# Nanobody replacements against an Aquimarina DUF3887 protein

The nanobody covers a surface of the Aquimarina DUF3887 domain-containing protein where helices lie beside beta strands. Phenylalanines and aliphatic side chains make part of this surface hydrophobic, while aspartates, glutamates and glutamines offer polar partners.

Target sequence: MKHTLILLFSTVLSMTITAQEADAYKKVTTSFTEHFNQQDAAAIFELYTPETQNDITKEGVAAFVKGCYSQFGKLTQTEFQNTSGKVHTYTATFEKASLSMELLLDDQDKIISIQFDQL

Starting binder sequence: QVQLVESGGGLVQAGGSLRLSCAASGFTLSIFPMGWYRQAPGKEREFVAAINLYSGSTYYADSVKGRFTISRDNAKNTVYLQMNSLKPEDTAVYYCAVGRGLSPSRESNYKYWGQGTQVTVSS

The two are predicted to dock like this:
Amino acid sequence: MKHTLILLFSTVLSMTITAQEADAYKKVTTSFTEHFNQQDAAAIFELYTPETQNDITKEGVAAFVKGCYSQFGKLTQTEFQNTSGKVHTYTATFEKASLSMELLLDDQDKIISIQFDQL
Amino acid sequence: QVQLVESGGGLVQAGGSLRLSCAASGFTLSIFPMGWYRQAPGKEREFVAAINLYSGSTYYADSVKGRFTISRDNAKNTVYLQMNSLKPEDTAVYYCAVGRGLSPSRESNYKYWGQGTQVTVSS
């Protein structure tokens, strides 16, 4: 009688968490895009947390909107890429350039941080 | 590649002056701040000064206000730190950094860093 060696491969079931764009983040990126393309710096300023508002000021947001629009033109698309913790990463496509965009919201869906970098 | 090169450090007596320069190369978003941080031996790195490259707005740590002046030359892609009335407690390695967002004094806003230049203020 042949002894059949049953090799049990214990496969570790790797649960691959597929990165998903949270609905709040999609809503904020949509609002940011609309306000940016209208050059409505005041509306963009209101998307930030009160703590961040104190650091960046209304004048700082106005300079950012004017400078970014002048340099890159309209923001035509934000494409979700992935998450790391609560940080969402997008490709932000402007008429004249594409940048990476990292977004972090607080529990009230206000912007703690939005950062841009070259791809 | 974004690269930052500091220069102008050295040894100076208390009450003296030094001018640091930071030359940037590569893609730099002019709408974000460029700044100076410093780290003394055994201490955490601390904010010194920042300038928004587009608007020209300047920001200073309380410990350097009135003594240090940050400025820019956009044609040369260079930021300067004029340090006057230097004190022994200003002794540190000074780092230049470039931000990715609007917050001038928040260290997490800065991604690209130079290798640093030593400033030593003797009594």

At the outset, the binder's first complementarity-determining loop, CDR1, rests against target Phe64, Phe72 and Phe116. CDR2 touches target Gly67, and CDR3 stretches from target Asp55 to the strand carrying Gln115 and Asp117.

All structures and effects on binding described here are computed, not measured. Each trial alters the parent sequence, meaning the best design so far, and is compared with it. Replacements always refer to the binder.

## Trial 1: p.Pro104Ile

With p.Pro104Ile in CDR3, predicted affinity rises. Proline only packs against target Asp55, whereas isoleucine also forms a hydrogen bond to it through the backbone, as does binder Ser105. Proline lacks an amide hydrogen and restricts the chain, so removing it plausibly helps the loop engage this carboxylate. The replacement is carried forward.

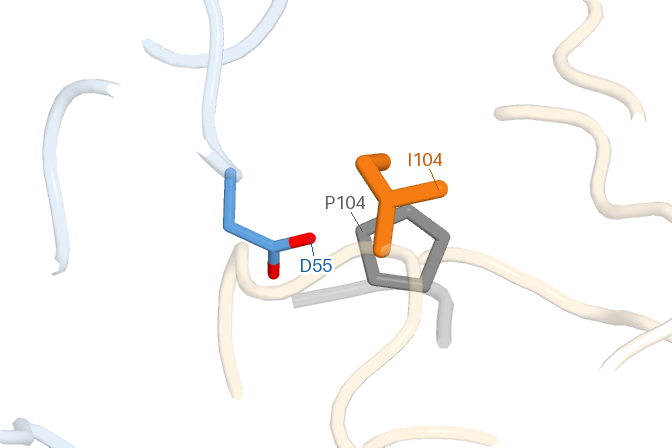
The p.Pro104Ile replacement beside target Asp55, with the old side chain gray, the new one orange and the target blue. Here and below, any dashes link polar atoms that lie close in one sampled model; the text counts only contacts that most of the models share.

## Trial 2: p.Ser30Ile and p.Arg100Gly

Predicted affinity rises when p.Ser30Ile in CDR1 accompanies p.Arg100Gly in CDR3, and both join the parent sequence. Binder residue 30 only grazes target Gln71, before and after. Glycine gives up arginine's salt bridge to target Glu102 and its contacts with Gln115 and Asp117, but keeps the main-chain hydrogen bond with target Phe116. Binder Lys111 switches its salt bridge from target Asp117 to Glu102, perhaps compensating. Neither replacement can be credited separately.

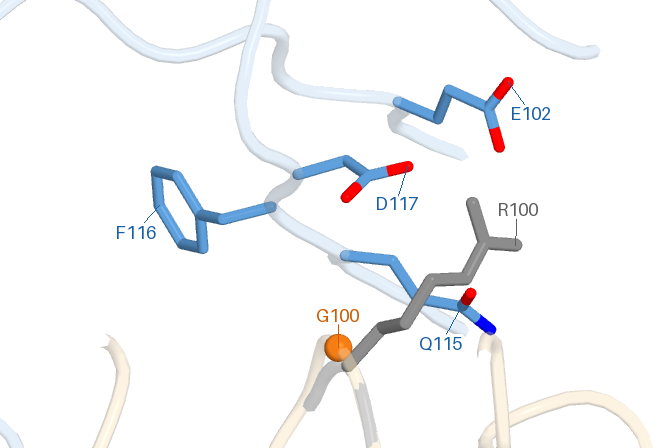
The p.Arg100Gly replacement with target Glu102, Gln115, Phe116 and Asp117.

## Trial 3: p.Phe32Ile and p.Lys111Arg

Combining p.Phe32Ile in CDR1 with p.Lys111Arg in CDR3 makes predicted affinity fall sharply. Arginine preserves lysine's salt bridge to target Glu102 and its packing against Gln115. The smaller Ile32 still reaches target Phe64 but no longer Phe116, and binder Ile31 loses its hold on the target helix. The contacts suggest trouble in CDR1, although this pair cannot establish that. Neither is kept.

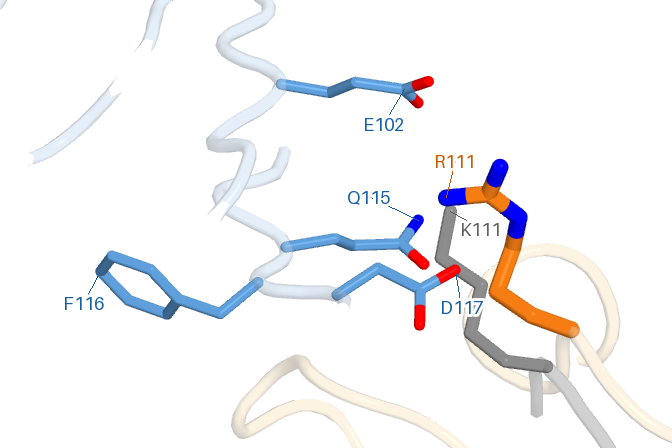
The p.Lys111Arg replacement with target Glu102, Gln115, Phe116 and Asp117.

## Trial 4: p.Phe32Ile

On its own, p.Phe32Ile causes a large fall in predicted affinity. Its contact with target Phe116 again disappears, and binder Leu29 leaves target Phe72 and Leu99, while binder Ile30 picks up target Cys68 and Phe72. In this parent sequence, the aromatic ring seems to help seat CDR1, and it stays.

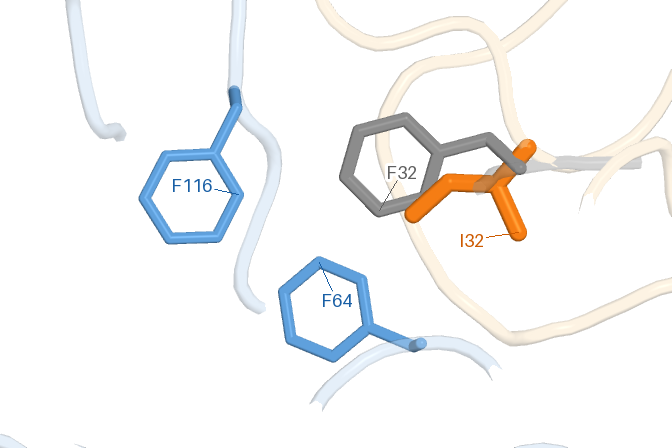
The p.Phe32Ile replacement beside target Phe64 and Phe116.

## Trial 5: p.Ile104Glu and p.Ser105Asp

Predicted affinity falls steeply with the CDR3 pair p.Ile104Glu and p.Ser105Asp. Both old residues hydrogen-bond to target Asp55, but Glu104 merely brushes target Gly60, and Asp105 scarcely meets target Asp55. Repulsion between the new carboxylates and this acidic patch is a likely cause. The pair is discarded.

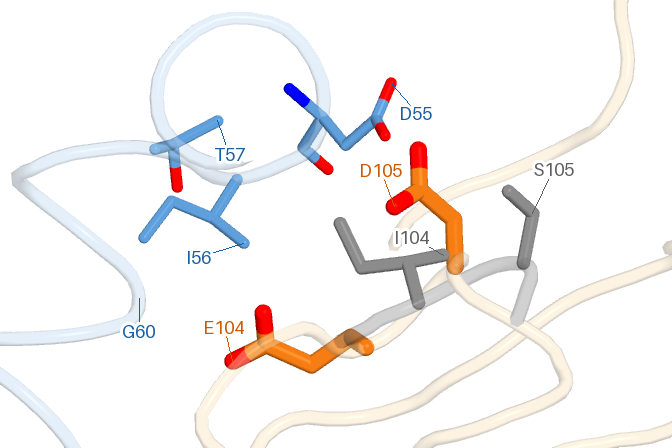
The p.Ile104Glu and p.Ser105Asp replacements with target Asp55, Ile56, Thr57 and Gly60.

## Trial 6: p.Phe32Ile and p.Pro33Leu

When p.Phe32Ile comes with its CDR1 neighbor p.Pro33Leu, predicted affinity rises, and both are carried forward. Ile32 again keeps target Phe64 and loses Phe116. This time binder Ile30 settles against target Phe116 and Leu99, and the backbone of binder Leu29 bonds to target Gln71, while binder Ile31 withdraws from target Phe64 and Gly67.

Trial 4 uses the same parent sequence, so the difference traces to p.Pro33Leu, even though neither proline nor leucine has a stable target contact. The effect is presumably indirect, perhaps allowing the loop to repack. Whether leucine would help without Ile32 is untested.

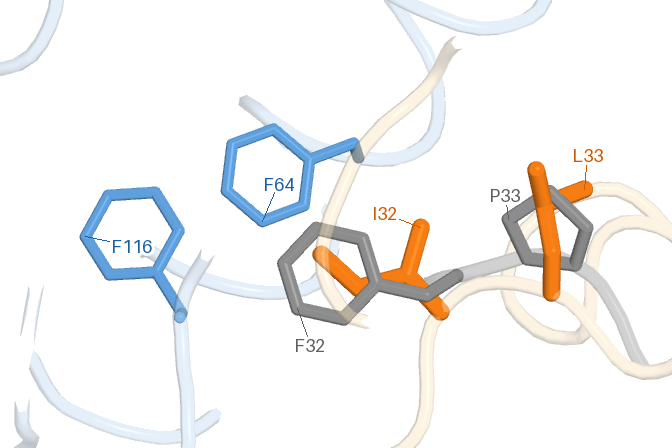
The p.Phe32Ile and p.Pro33Leu replacements with target Phe64 and Phe116.

## Trial 7: p.Ser55Ile

A large fall in predicted affinity follows p.Ser55Ile in CDR2. Serine lies lightly against target Glu59 and Ala63. Isoleucine packs against that glutamate, but binder Tyr54, Ser57 and Tyr59 lose hydrogen bonds to target Gln71, Glu59 and Thr57, respectively. The branched side chain probably displaces its neighbors, so serine is retained.

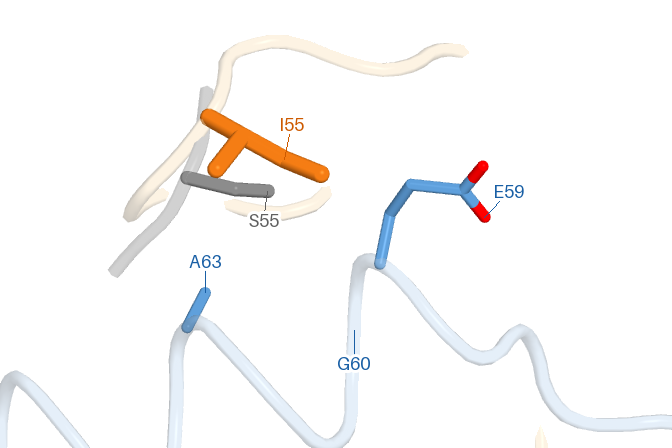
The p.Ser55Ile replacement near target Glu59, Gly60 and Ala63.

## Trial 8: p.Ile31Val and p.Arg106Lys

Predicted affinity holds about level with p.Ile31Val in CDR1 and p.Arg106Lys in CDR3. Binder residue 31 has no lasting target contact in either form. Lysine keeps the backbone hydrogen bond to target Asp55 and trades arginine's bonds to target Thr52 and the Ile112 backbone for a salt bridge with Glu51. The exchange may be roughly even, and the parent sequence stands.

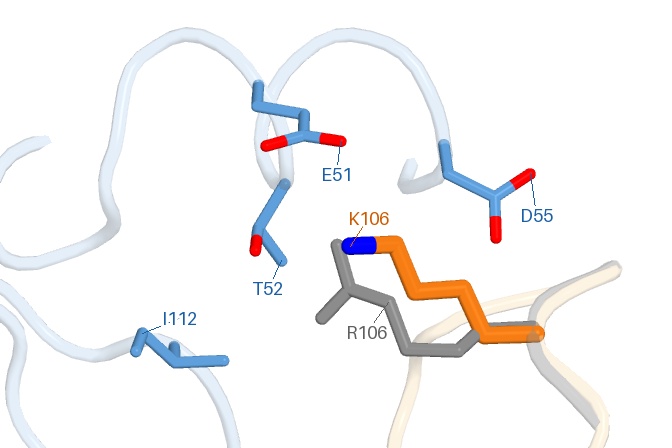
The p.Arg106Lys replacement with target Glu51, Thr52, Asp55 and Ile112.

## Trial 9: p.Gly100Pro and p.Tyr112Val

With p.Gly100Pro and p.Tyr112Val in CDR3, predicted affinity falls heavily. In the parent sequence, Gly100 pairs with the backbone of target Phe116, and Tyr112 both packs against and hydrogen-bonds to target Asp117. The variant cannot be placed reliably, so its contacts are unknown. Proline could disrupt backbone pairing, and valine lacks tyrosine's reach and hydroxyl. Neither is adopted.

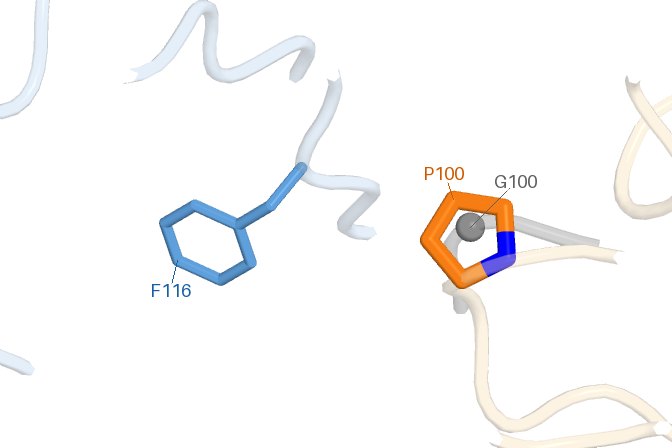
The p.Gly100Pro replacement beside target Phe116.

## Trial 10: p.Ile104Pro and p.Ser105Arg

The CDR3 replacements p.Ile104Pro and p.Ser105Arg make predicted affinity fall. Proline still packs against target Asp55 but loses isoleucine's backbone hydrogen bonds to it, along with the contact to target Ile56. Arginine forms a salt bridge with target Asp55 in place of serine's side-chain hydrogen bond. Read with trial 1, this suggests that a complementary charge does not make up for lost backbone bonding. Both are dropped.

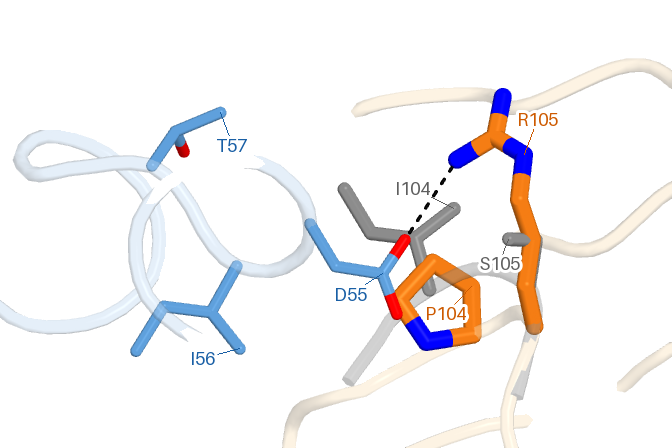
The p.Ile104Pro and p.Ser105Arg replacements with target Asp55, Ile56 and Thr57.

## Trial 11: p.Gly26Asp and p.Ser55Thr

Predicted affinity falls sharply with p.Gly26Asp in CDR1 and p.Ser55Thr in CDR2. Aspartate loses glycine's backbone hydrogen bond to target Gln118, and binder Thr28 and Leu29 lose theirs to target Gln118 and Gln71. Threonine, like serine, only skims target Glu59 and Ala63. Glycine may permit a loop shape that aspartate disfavors, though threonine could also contribute. The parent sequence is unchanged.

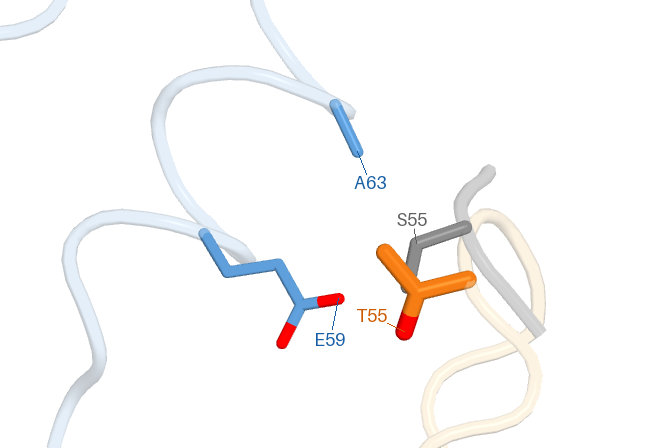
The p.Ser55Thr replacement near target Glu59 and Ala63.

## Trial 12: p.Leu29Arg and p.Ile32Asp

Introducing p.Leu29Arg and p.Ile32Asp into CDR1 brings a steep fall in predicted affinity. Arginine still lies against target Phe72 but loses leucine's packing with target Leu99 and backbone bond to Gln71. Aspartate gives up isoleucine's contact with target Phe64. Charged groups are costly to remove from water, which probably makes them poor partners for this hydrophobic patch. Neither is kept.

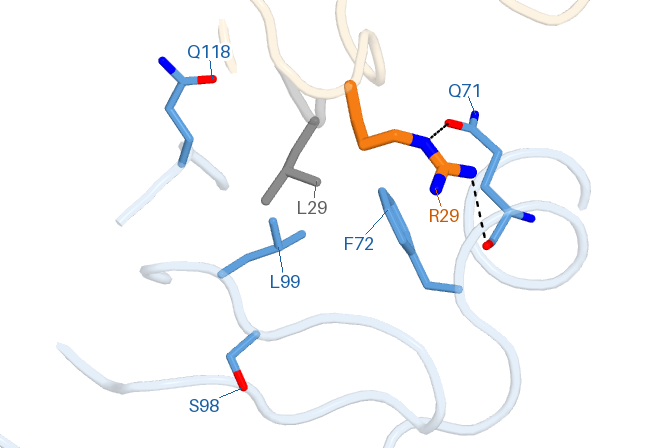
The p.Leu29Arg replacement with target Gln71, Phe72, Ser98, Leu99 and Gln118.

## Trial 13: p.Leu102Tyr and p.Asn109Ser

After p.Leu102Tyr and p.Asn109Ser in CDR3, predicted affinity falls far below that of the parent sequence. Leucine nestles against target Val61 and Phe64, whereas asparagine hardly touches target Gln115. No dependable arrangement emerges for the variant, so the idea that tyrosine is too bulky for leucine's place remains conjecture. The pair is set aside.

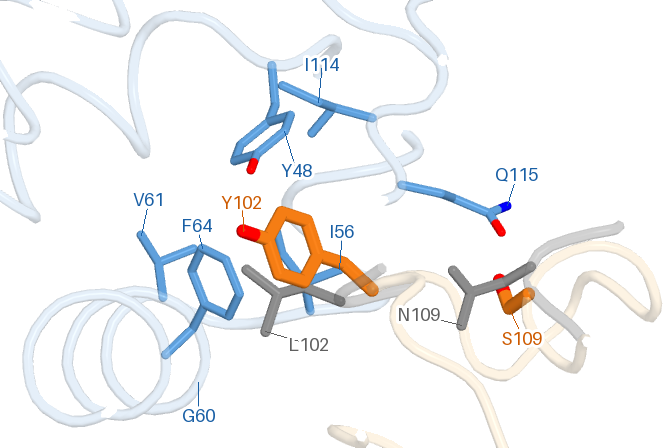
The p.Leu102Tyr and p.Asn109Ser replacements among target residues including Val61, Phe64 and Gln115.

## Trial 14: p.Tyr59Arg

The single CDR2 replacement p.Tyr59Arg makes predicted affinity fall greatly. Tyrosine packs against target Thr57 and hydrogen-bonds to it and to target Glu59. Arginine turns instead to target Asp55, forming a salt bridge and a hydrogen bond, while binder Ile104 loses its main-chain pairing and packing there. Arginine appears to compete with CDR3 for the same partner, and tyrosine stays.

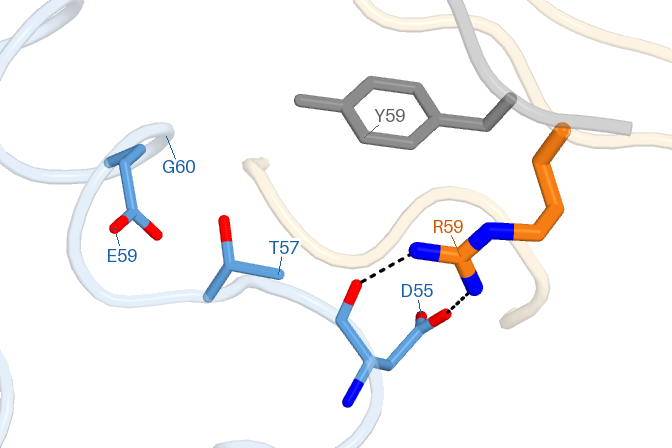
The p.Tyr59Arg replacement with target Asp55, Thr57, Glu59 and Gly60.

## Trial 15: p.Ser55Tyr and p.Arg106Val

Pairing p.Ser55Tyr in CDR2 with p.Arg106Val in CDR3 produces a large fall in predicted affinity. The new tyrosine packs against target Ala63, but binder Tyr54 loses target Phe64. Valine makes none of arginine's hydrogen bonds, including the backbone bond to target Asp55. Crowding in CDR2, loosening of CDR3 or both could be responsible, and neither replacement is retained.

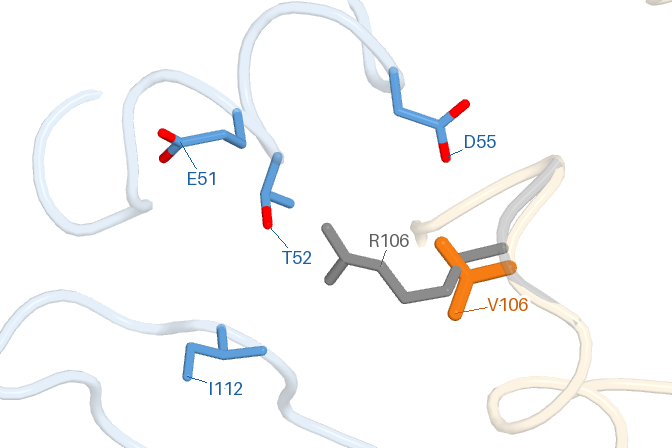
The p.Arg106Val replacement with target Glu51, Thr52, Asp55 and Ile112.

## Trial 16: p.Arg106Ser

Predicted affinity is essentially unchanged by p.Arg106Ser in CDR3. Serine loses the bonds to target Thr52 and Ile112 but, like lysine and unlike valine, preserves the backbone bond to target Asp55. The backbone therefore seems more important here than the positive charge. The parent sequence keeps arginine.

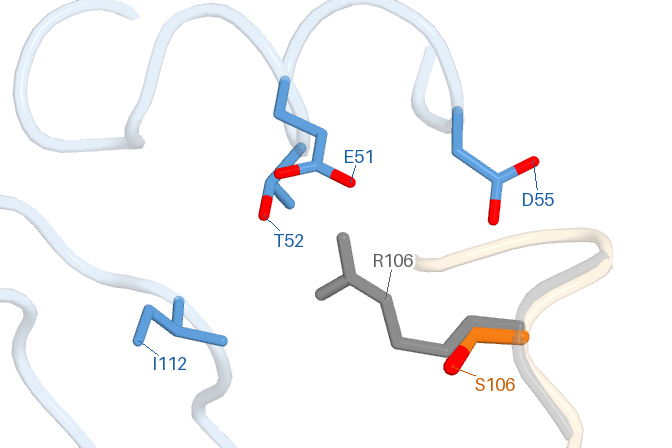
The p.Arg106Ser replacement with target Glu51, Thr52, Asp55 and Ile112.

## Trial 17: p.Gly101Leu and p.Ile104Leu

With p.Gly101Leu and p.Ile104Leu in CDR3, predicted affinity falls steeply. Glycine sits just within reach of target Ile114 and Gln115, and isoleucine engages target Asp55 and Ile56. The variant's placement is too uncertain for contacts to explain the result, though a side chain at binder position 101 might crowd the target strand. Both are discarded.

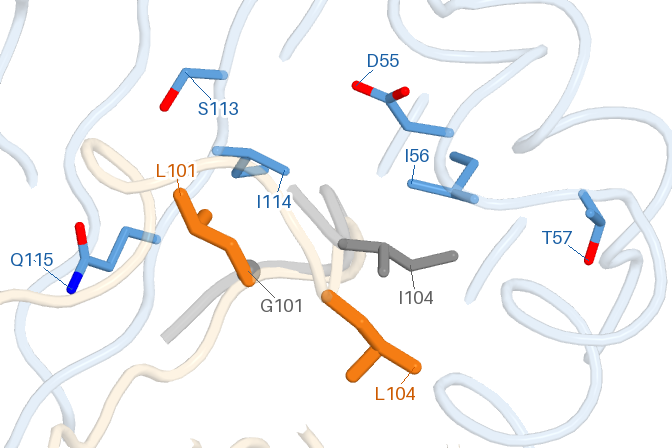
The p.Gly101Leu and p.Ile104Leu replacements among target residues including Asp55, Ile56, Ile114 and Gln115.

## The resulting design

The best design is that of trial 6, carrying p.Ser30Ile, p.Phe32Ile, p.Pro33Leu, p.Arg100Gly and p.Pro104Ile. Its predicted affinity is far above the starting binder's, and its interface is modelled with confidence.

Final binder sequence: QVQLVESGGGLVQAGGSLRLSCAASGFTLIIILMGWYRQAPGKEREFVAAINLYSGSTYYADSVKGRFTISRDNAKNTVYLQMNSLKPEDTAVYYCAVGGGLSISRESNYKYWGQGTQVTVSS

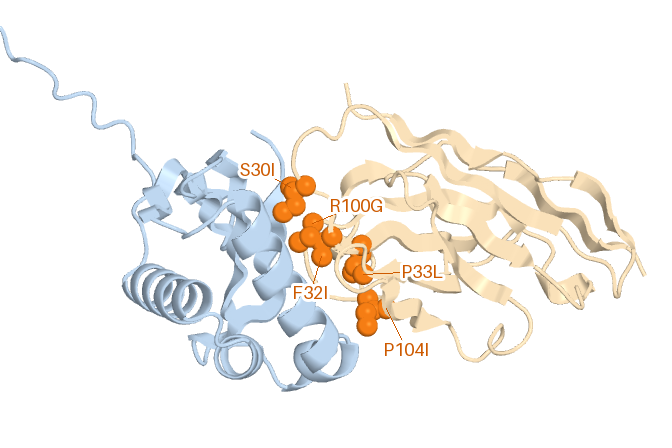
The final complex, with the target pale blue, the binder pale orange and side chains that differ from the start shown as orange spheres.

## What this target wants from a binder

The predictions favor nonpolar side chains over the target's hydrophobic patch: binder Leu29 against target Phe72 and Leu99, binder Ile30 against target Leu99 and Phe116, and binder Ile32 and Leu102 against target Phe64. Context matters, since Ile32 is favored only alongside Leu33.

They also favor a CDR3 that bonds through its backbone, from binder Gly100 to target Phe116 and from binder residues 104 to 106 to target Asp55. Isoleucine suits binder position 104, while position 106 tolerates arginine, lysine or serine. Polar support comes from binder Tyr54, Ser57 and Tyr59 in CDR2, with a small serine at 55, and from binder Lys111 and Tyr112 facing target Glu102 and Asp117.

In the binder, the predictions argue against proline at 104, isoleucine at 55 and arginine at 59. Less certainly, because the replacements come in pairs, they disfavor acids at 26, 104 and 105, charges at 29 and 32, proline at 100, and added bulk at 101 and 102.